# An antibody Fv against a mite thioredoxin domain

A lysine on a target helix, held by glutamates from the antibody's heavy chain, marks this binding site. The target is a thioredoxin domain-containing protein from Gamasina, and the binder is an antibody Fv. Every structure and change in binding described here is computed, not measured.

Target sequence: MPMFRTCFFSAISAFRRSVNAPTPLNSYRNVSVTAWRADMFTIQDENDFKEKVLKSDKPVVVNFKATWCGPCKLLTPRLEKIMDSRNSSMHFAKVDIDDNAELAMEFSIDAVPAILTFKGGKLVDKVIGSKDDDQLIALVDKLK

Starting design: VH: EVQLQESGAELMKPGASVKISCKATGYTVTDEFMEWIKQRPGHSLEWIGEIYPELGLIYYNEKVKGKVTFTADASSNTAYMQLSSLTSEDSAVYYCARGGTGYDYWGQGTTLTVSS VL: DIELTQSPATLSVTPGDSVSLSCRASQSVSDSLHWYQQKSHESPRLLIKYVSQSLSGIPSRFSGSGSGTDFTLSINSVETEDFGVYFCQQSRSTPQTFGGGTKLDIK

Co-folded model of the target and the binder:
Amino acid sequence: MPMFRTCFFSAISAFRRSVNAPTPLNSYRNVSVTAWRADMFTIQDENDFKEKVLKSDKPVVVNFKATWCGPCKLLTPRLEKIMDSRNSSMHFAKVDIDDNAELAMEFSIDAVPAILTFKGGKLVDKVIGSKDDDQLIALVDKLK
Amino acid sequence: EVQLQESGAELMKPGASVKISCKATGYTVTDEFMEWIKQRPGHSLEWIGEIYPELGLIYYNEKVKGKVTFTADASSNTAYMQLSSLTSEDSAVYYCARGGTGYDYWGQGTTLTVSS
Amino acid sequence: DIELTQSPATLSVTPGDSVSLSCRASQSVSDSLHWYQQKSHESPRLLIKYVSQSLSGIPSRFSGSGSGTDFTLSINSVETEDFGVYFCQQSRSTPQTFGGGTKLDIK
């Protein structure tokens, strides 16, 4: 039987060393996300996660992902669209596990994509793997 | 309405320890970050650290490591800061504040005076 | 530690004037910059969080702008009640730090 295509913790540690990319592309400048970046953002480090997720006065949906993760490339845009219609009541945070291996370990993320939901700084739900839109909407609307 | 009530002014001798209390009303102190801030007369504010009791998270400014201990008591809805081995440099007003990225509610301040 | 440098140290104005207070960070704090007012013998009061987010109960004459390393608190049409010291604070890096303050004196 073929193995699941998942990133286990041992692979996370190896990938942390190999993915110190020097300079990101300017692709963020071509997407006009600056107008509502307070409600949709990428986590830069553990302190950024504490500030933007744990200290948030609104519920936060957190998408753990990686650039090498094919299913993540399909899930993240769909989740962004769902979250965009809810941007006044909750936040969407993205975590690249290669840039944030310590966060992935802290929350026991052993496979991507993963979605964690937080309310009042507390973890509410943790789901692993791809989900359809109805499942994503149900997950997000539970935070209401 | 959220309110933070600190313990009264303290006059202490060098080498002693003191425990400053911060009683919360209008919210549950264990469910949020509590910040502790020092202000010497005529000086800026200095962040001492923070505690989130329910999550077991405690962060100290490295400059006060070993001098300060944060605790909280859920039954009294009160946070505490203990300062040990007091010196005259510990003389200041100490604030508690409800955490978050902006500190929206502050205690009235506790004046600590350390003299020989 | 991220150092926040506030200027000017003291600013004397006539009520009705508009003023800008500067806060400059020694390295980027992104948008994690907040502003407080402290009147004599009082606790600090949060005015603005995350550079420009207003708060309930804060007069609309207070506004914030900037990003990265350069930040401004603006007060349109200063009132006599605005007298006091203004602090910026960054929460991007541990330890969190405050600026040295700008004292606003009313002429």
């Amino acid at each position: 039987m073929p193995m699941f295509r998942t990133c286990f913790f041992s692979a996370i540690s190896a990938f942390r060393r190999s993915v110190n990319a020097p300079t990101p592309l300017n692709s963020y400048r071509n997407v006009s996300v600056t107008a509502w970046r307070a409600d949709m953002f990428t986590i830069q480090d553990e302190n950024d996660f504490k500030e933007k997720v744990l200290k948030s006065d609104k519920p936060v949906v957190v998408n753990f992902k990686a650039t090498w993760c094919g299913p993540c490339k399909l899930l993240t845009p769909r989740l962004e669209k769902i979250m965009d219609s809810r941007n006044s009541s909750m936040h969407f945070a993205k975590v690249d596990i290669d840039d944030n291996a310590e966060l992935a370990m802290e929350f026991s993320i052993d496979a991507v994509p993963a979605i964690l939901t937080f309310k009042g700084g507390k973890l509410v739900d943790k789901v692993i793997g791809s989900k359809d839109d109805d499942q994503l909407i149900a997950l997000v609307d539970k935070l209401k | 309405e959220v309110q933070l009530q600190e313990s009264g002014a303290e006059l202490m001798k060098p080498g002693a320890s003191v425990k400053i209390s911060c009683k919360a009303t209008g919210y549950t102190v264990t469910d949020e970050f509590m910040e502790w801030i020092k202000q010497r007369p005529g000086h800026s504010l200095e962040w001492i650290g923070e505690i989130y009791p329910e999550l077991g998270l405690i962060y100290y400014n490295e400059k006060v490591k070993g001098k300060v201990t944060f605790t909280a008591d859920a039954s009294s809805n009160t946070a505490y800061m203990q300062l040990s081995s007091l010196t005259s440099e510990d003389s200041a007003v100490y604030y508690c504040a409800r955490g978050g990225t902006g500190y929206d509610y502050w205690g009235q301040g506790t004046t600590l005076t350390v003299s020989s | 530690d991220i150092e926040l440098t506030q200027s000017p140290a003291t600013l004397s104005v006539t009520p009705g004037d508009s003023v800008s207070l500067s806060c400059r960070a020694s390295q980027s704090v992104s948008d994690s910059l907040h502003w407080y007012q402290q009147k004599s013998h009082e606790s600090p009061r949060l005015l603005i969080k995350y550079v420009s987010q207003s708060l309930s109960g804060i007069p609309s004459r207070f506004s914030g702008s900037g990003s990265g390393t350069d930040f401004t608190l603006s007060i349109n049409s200063v009132e006599t009640e605005d007298f006091g010291v203004y602090f910026c604070q960054q929460s991007r890096s541990t330890p969190q730090t405050f600026g040295g303050g700008t004292k606003l004196d009313i002429k």

Binder residues carry HC or LC, for heavy or light chain, and unprefixed residues are the target's. Numbering is sequential along each chain and follows no antibody scheme.

That lysine is Lys55, and its helix also presents Asn47, Asp48, Lys50, Glu51 and Lys52. At the start, the heavy chain meets Lys50, Lys55 and the more distant Lys122, while the light chain runs from Gln44 and Asp45 along to Lys52. A script chooses the swaps, making each variant from the best design so far.

## Variant 1: LC positions 94 and 96

Computationally, the binder carrying LC threonine 94 to glutamine and LC glutamine 96 to asparagine compares favorably with the start, and both swaps are kept.

Both sit in CDR-L3. LC Thr94 hydrogen-bonds to Asn47, whereas the longer glutamine only brushes Asn47 and Lys50. LC position 96 trades a faint contact with Lys55 for one with Glu51. These contacts do not explain the gain, and neither swap can be credited alone.

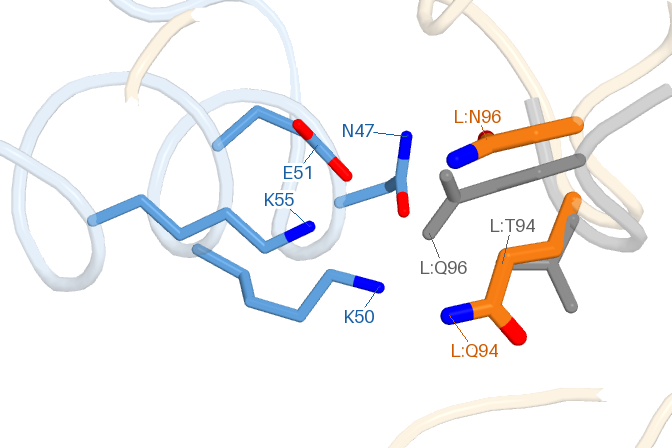
LC threonine 94 to glutamine and LC glutamine 96 to asparagine near Asn47, Lys50, Glu51 and Lys55, with old side chains gray, new ones orange and target residues blue. The close-ups each come from a single predicted structure, whose polar contacts are dashed; the discussion ignores those that don't recur across predictions.

## Variant 2: HC position 35

HC glutamate 35 to asparagine gives a large loss of predicted affinity.

The glutamate, in CDR-H1, forms a salt bridge with Lys55, and without it the Fv cannot be placed reliably. Asparagine is shorter and neutral, so the likely cost is leaving that lysine short of a countercharge.

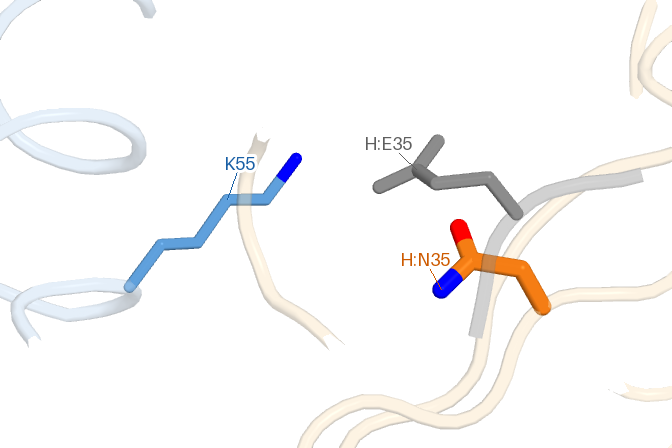
HC glutamate 35 to asparagine, with Lys55.

## Variant 3: LC position 32

With LC serine 32 to asparagine, the modelled interaction is weakened.

In the best design so far, this CDR-L1 serine just grazes Asp48 and Lys52. Asparagine grazes Glu51 as well but gains no hydrogen bond. I suspect there is little room for a larger side chain this close to the helix.

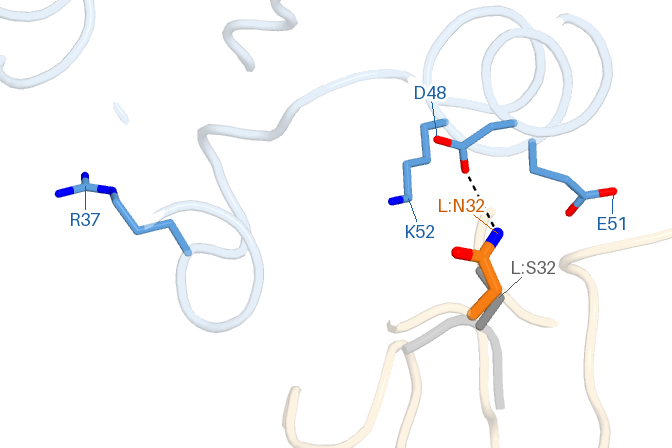
LC serine 32 to asparagine, with Asp48, Glu51 and Lys52.

## Variant 4: HC position 59 and LC position 31

Were the binder to take on HC tyrosine 59 to lysine and LC aspartate 31 to isoleucine, the predicted result would be a severe loss of binding.

HC Tyr59, in CDR-H2, lies against Lys50, and LC Asp31, in CDR-L1, pairs with Lys52. The variant has no dependable binding geometry. One swap puts a positive charge beside a lysine and the other removes a lysine's acidic partner, so either could be responsible.

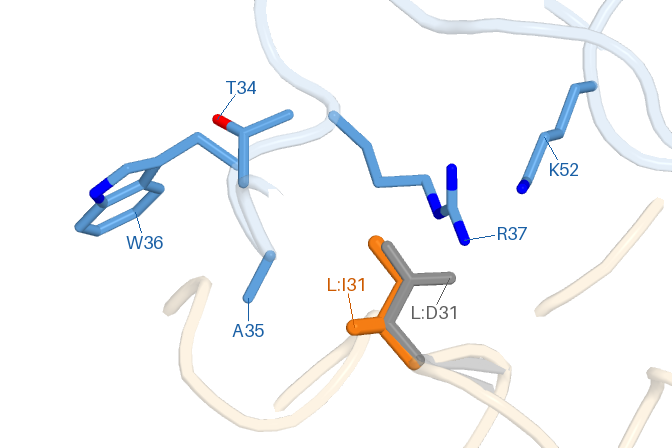
LC aspartate 31 to isoleucine, overlaid on the earlier pose, with Trp36, Arg37 and Lys52.

## Variant 5: HC position 55 and LC position 30

Predicted binding after HC leucine 55 to tryptophan and LC serine 30 to histidine is far worse than that of the best design so far.

The old contacts are marginal: the CDR-H2 leucine skims Gly121, and the CDR-L1 serine skims Gln44. Yet no credible complex emerges with the new rings. Added bulk may be the trouble, though the contacts cannot say at which position.

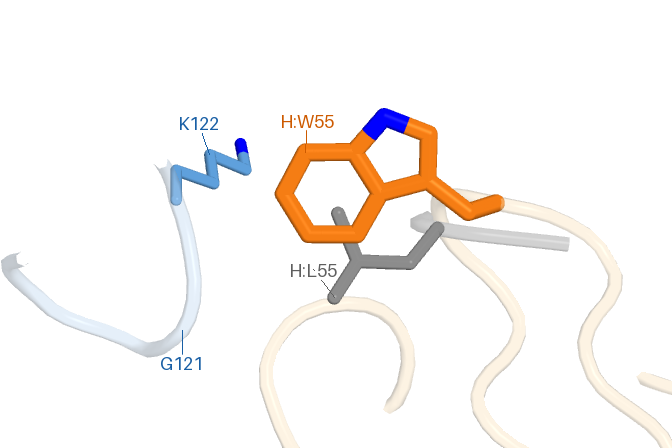
HC leucine 55 to tryptophan, overlaid on the earlier pose, with Gly121 and Lys122.

## Variant 6: LC positions 92 and 96

With LC arginine 92 to asparagine and LC asparagine 96 to leucine, binding is expected to fall sharply.

The CDR-L3 arginine rests against Gln44, hydrogen-bonds to it and forms a salt bridge with Asp45. Asparagine keeps only the backbone hydrogen bond to Asn47. LC Leu96 sits loosely by Asn47 and Glu51, and HC Glu50 draws against Lys50. The lost arginine contacts are the obvious suspect, but a leucine among polar neighbors may add to the cost.

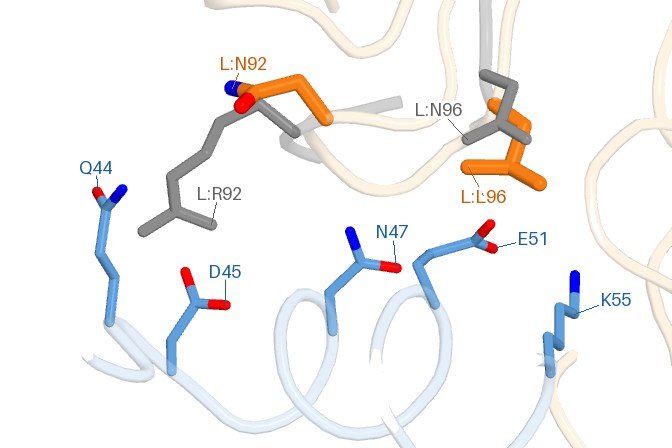
LC arginine 92 to asparagine and LC asparagine 96 to leucine, with Gln44, Asp45, Asn47 and Glu51.

## Variant 7: LC position 91

Computationally, the binder carrying LC serine 91 to methionine compares very unfavorably with the best design so far.

This CDR-L3 serine makes a backbone hydrogen bond to Asn47 and nestles against Glu51. With methionine, the docking becomes uncertain. A long nonpolar chain probably does not fit where the loop runs so close to the helix.

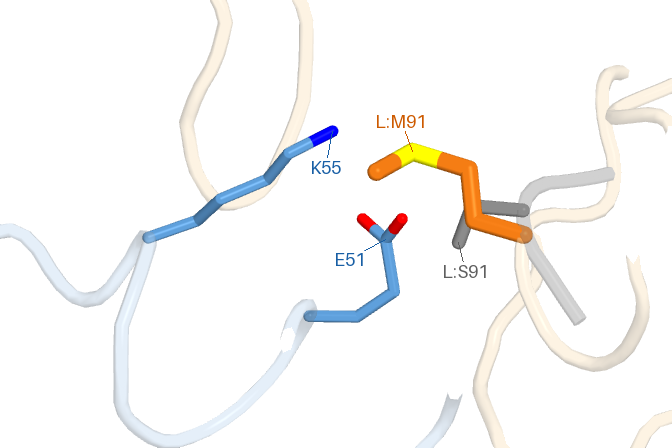
LC serine 91 to methionine, with Glu51 and Lys55.

## Variant 8: HC positions 50 and 57

HC glutamate 50 to aspartate with HC leucine 57 to phenylalanine brings a large drop in predicted affinity.

Locally, these CDR-H2 swaps look attractive. Aspartate still bridges Lys50 and Lys55 while avoiding the glutamate's close approach to Glu51. Phenylalanine presses against Leu54 and Glu106, where leucine only brushed Leu54. Other contacts form too, but HC Tyr59 comes off Lys50 and LC Tyr50 comes off Lys52. Losing that aromatic cover may outweigh the gains.

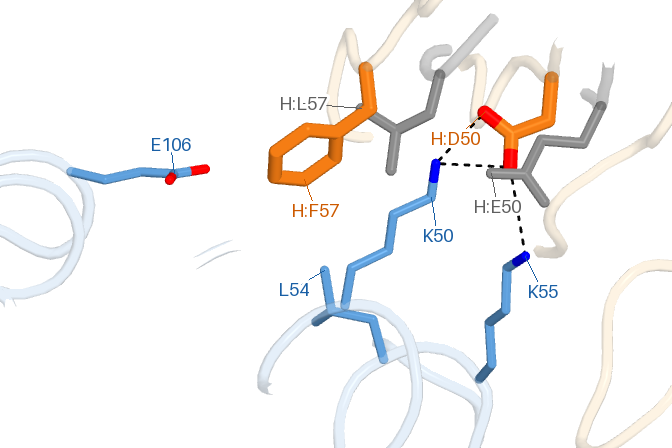
HC glutamate 50 to aspartate and HC leucine 57 to phenylalanine, with Lys50, Leu54, Lys55 and Glu106.

## Variant 9: HC position 33 and LC position 96

HC phenylalanine 33 to leucine, together with LC asparagine 96 to glycine, badly undermines the modelled interaction.

The CDR-H1 phenylalanine lies against Lys50 and Lys55, while LC Asn96 hardly reaches Glu51. The variant finds no convincing placement. A flat ring suits the hydrocarbon stems of lysines, and leucine may cover them poorly, but glycine could equally loosen CDR-L3.

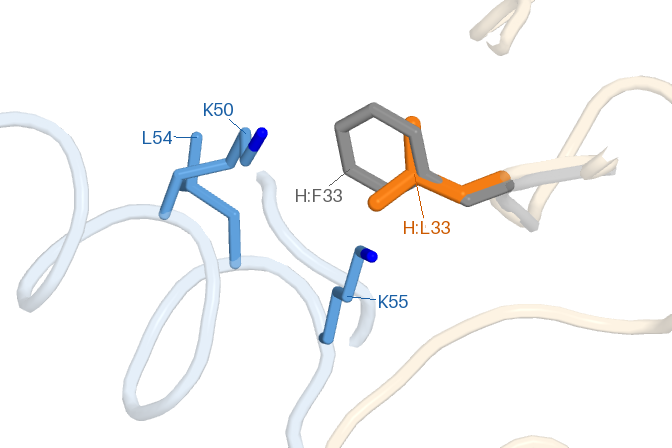
HC phenylalanine 33 to leucine, overlaid on the earlier pose, with Lys50, Leu54 and Lys55.

## Variant 10: LC position 92

Were the binder to take on LC arginine 92 to glutamine, a major loss of binding would be expected.

Glutamine can donate hydrogen bonds, but it lacks the reach and charge with which arginine engages Gln44 and Asp45. No trustworthy complex results. As a lone swap, this points to the arginine side chain as an anchor.

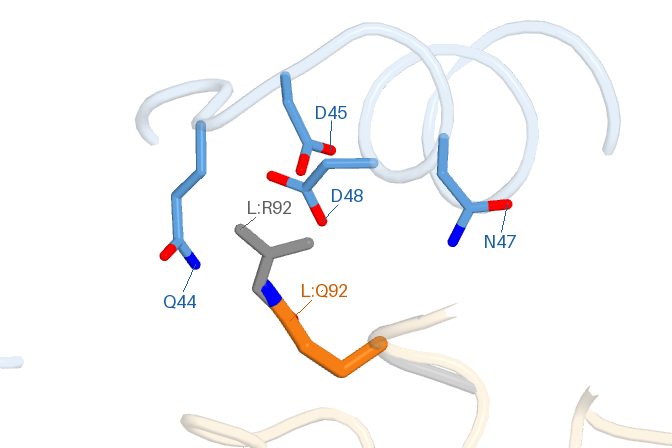
LC arginine 92 to glutamine, overlaid on the earlier pose, with Gln44, Asp45 and Asn47.

## Variant 11: LC positions 30 and 31

Predicted binding after LC serine 30 to aspartate and LC aspartate 31 to glutamate is much poorer than that of the best design so far.

LC Asp30 skims Gln44 as the serine did, but LC Glu31 loses the salt bridge to Lys52 and finds no lasting partner. The Fv shifts. Despite some new heavy-chain packing, HC Tyr52 loses its hydrogen bond to the Gly120 backbone and HC Glu54 its salt bridge with Lys122. Keeping the charge at LC position 31 is evidently not enough in this pair.

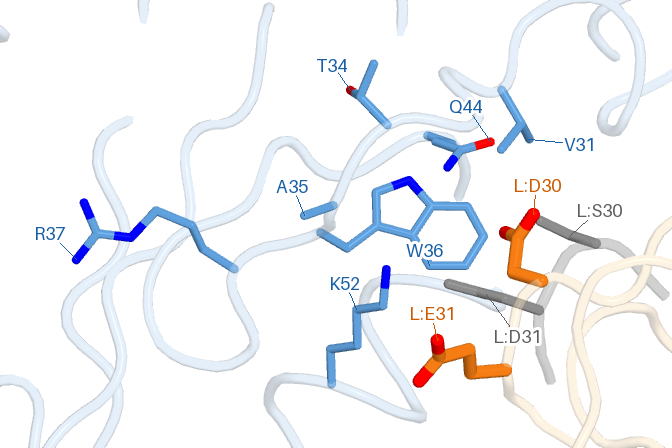
LC serine 30 to aspartate and LC aspartate 31 to glutamate, with Arg37, Gln44 and Lys52.

## Variant 12: HC position 101

With HC threonine 101 to tryptophan, binding is expected to increase, and the swap is carried forward.

The CDR-H3 threonine only grazes Glu51, Lys55 and Ser56. Tryptophan settles against Phe41, Lys52, Lys55, Ser56 and His91, with hydrogen bonding to the backbone of Glu51 and Lys52. It appears to fill an underused hollow between the helix and the neighboring strands, where indole offers both a broad face and a polar NH.

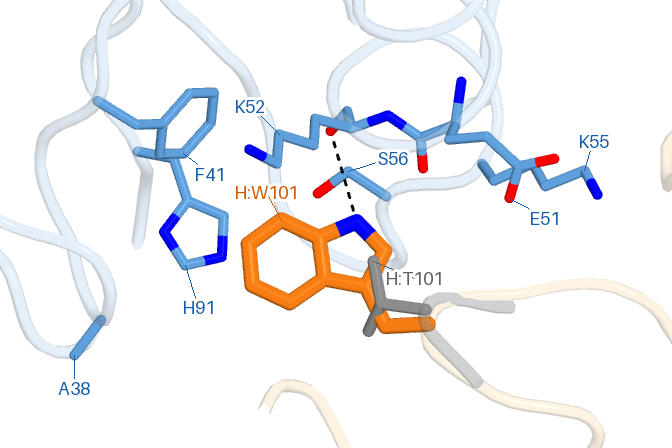
HC threonine 101 to tryptophan, with Phe41, Glu51, Lys52, Lys55, Ser56 and His91.

## Variant 13: HC positions 31 and 32

Computationally, the binder carrying HC aspartate 31 to serine and HC glutamate 32 to glutamine improves on the best design so far, and both swaps stay.

HC Asp31, in CDR-H1, began in a salt bridge with Lys122 but by now only brushes it and Gly120, as does the serine. Neither residue at HC position 32 holds a target contact. The contacts offer no explanation, though shedding poorly paired charges might help.

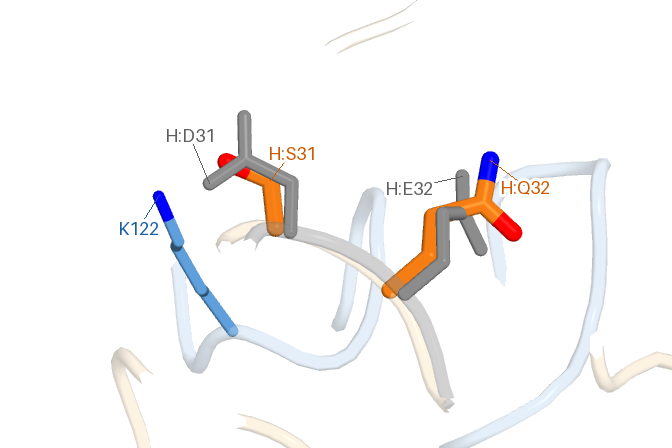
HC aspartate 31 to serine and HC glutamate 32 to glutamine, with Lys122.

## Variant 14: LC position 93

LC serine 93 to phenylalanine leaves predicted affinity about level, and the serine is retained.

Either side chain makes only glancing contact with Asn47. This CDR-L3 position probably faces mostly away from the target, so a ring fits but has nothing to bury.

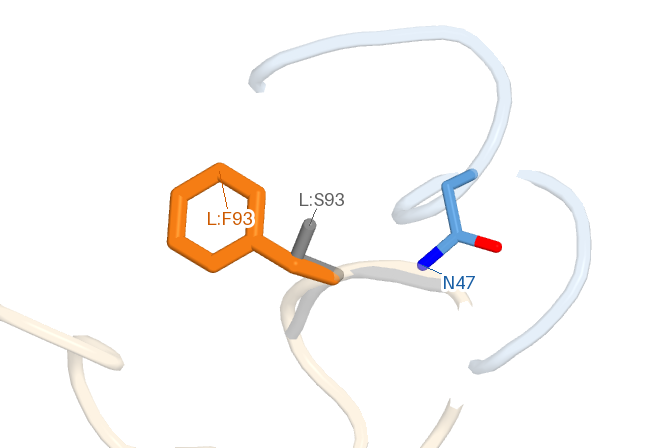
LC serine 93 to phenylalanine beside Asn47, with the old binder overlaid on the new pose.

## Variant 15: LC position 92

With LC arginine 92 to asparagine alone, the modelled interaction is weakened.

As in variant 6, the backbone hydrogen bond to Asn47 survives while the Gln44 and Asp45 contacts vanish, which supports a real role for the arginine. The penalty is milder here, but LC Asn96 remains and the heavy chain has changed, so the difference has no single identifiable cause.

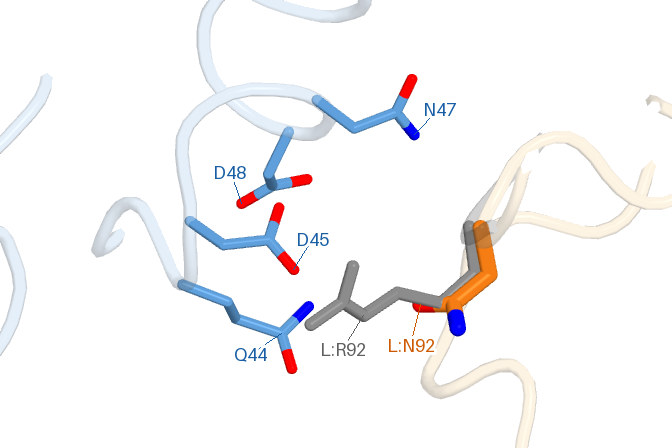
LC arginine 92 to asparagine, with Gln44, Asp45 and Asn47.

## Variant 16: HC position 55 and LC position 50

Were the binder to take on HC leucine 55 to methionine and LC tyrosine 50 to phenylalanine, predicted binding would suffer greatly.

The methionine skims Leu54 and Gly121, where leucine skimmed Gly121 and Lys122. In CDR-L2, phenylalanine lies against Lys52 just as tyrosine did, only without the hydroxyl. The whole Fv shifts, and these modest local changes do not reveal which swap is responsible.

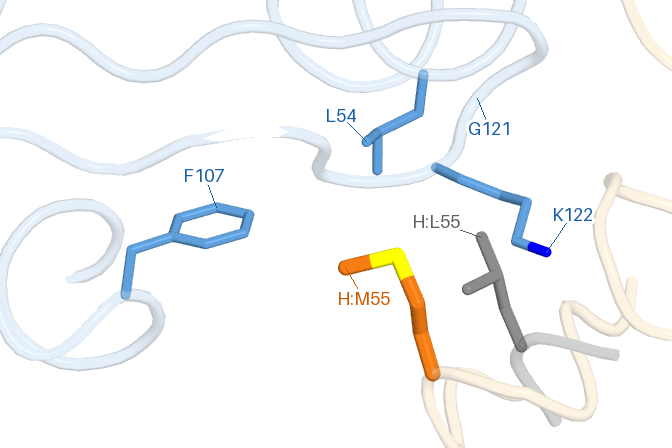
HC leucine 55 to methionine, with Leu54, Gly121 and Lys122.

## Variant 17: LC position 32

Predicted binding after LC serine 32 to glutamate is far below that of the best design so far.

Where serine grazed Asp48 and Lys52, glutamate lies along Lys52 and forms a salt bridge with it, but also comes close to the negative Asp48. Since neutral asparagine also lost ground here, size is probably part of the problem, with repulsion adding to it.

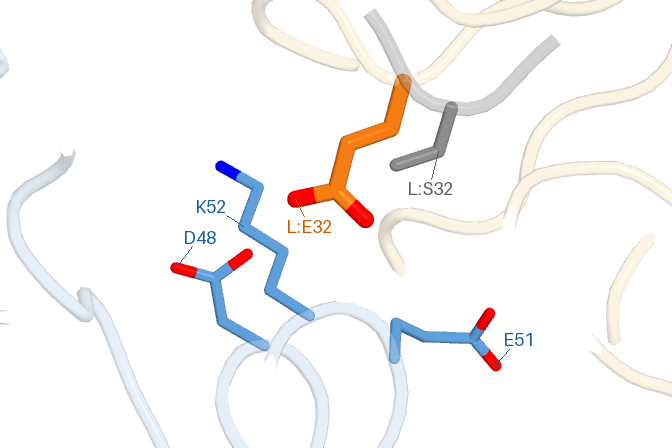
LC serine 32 to glutamate, with Asp48, Glu51 and Lys52.

## The final design

The best design overall is variant 13, which combines LC Gln94, LC Asn96, HC Trp101, HC Ser31 and HC Gln32. It is predicted to bind far better than the start, with a confidently modelled interface in which LC Gln94 now hydrogen-bonds to Lys50.

Final design: VH: EVQLQESGAELMKPGASVKISCKATGYTVTSQFMEWIKQRPGHSLEWIGEIYPELGLIYYNEKVKGKVTFTADASSNTAYMQLSSLTSEDSAVYYCARGGWGYDYWGQGTTLTVSS VL: DIELTQSPATLSVTPGDSVSLSCRASQSVSDSLHWYQQKSHESPRLLIKYVSQSLSGIPSRFSGSGSGTDFTLSINSVETEDFGVYFCQQSRSQPNTFGGGTKLDIK

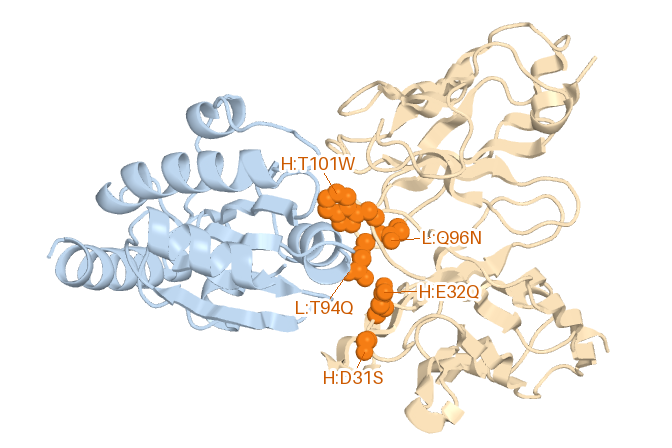
The whole final complex, with the target pale blue, the binder pale orange and side chains that differ from the start as orange spheres.

## What this target wants

The predictions favor meeting the target's lysines with acids at their tips and aromatic rings along their stems. HC Glu35 and HC Glu50 pair with Lys55, HC Glu50 also with Lys50, LC Asp31 with Lys52, and HC Glu54 with Lys122. HC Phe33, HC Tyr59 and LC Tyr50 supply the rings. Of these, only HC Glu35 is tested alone, so the case for the others is less direct.

Single swaps also support a large aromatic at HC position 101, reaching Phe41 and His91, and a long, positive arginine at LC position 92 for Gln44 and Asp45. LC positions 32 and 91 do best with a small serine, while LC position 93 tolerates a ring without benefit.

The predictions argue against neutralizing HC Glu35 or LC Arg92, crowding the light chain against the helix, or placing an acid beside Asp48, even when it gains a salt bridge.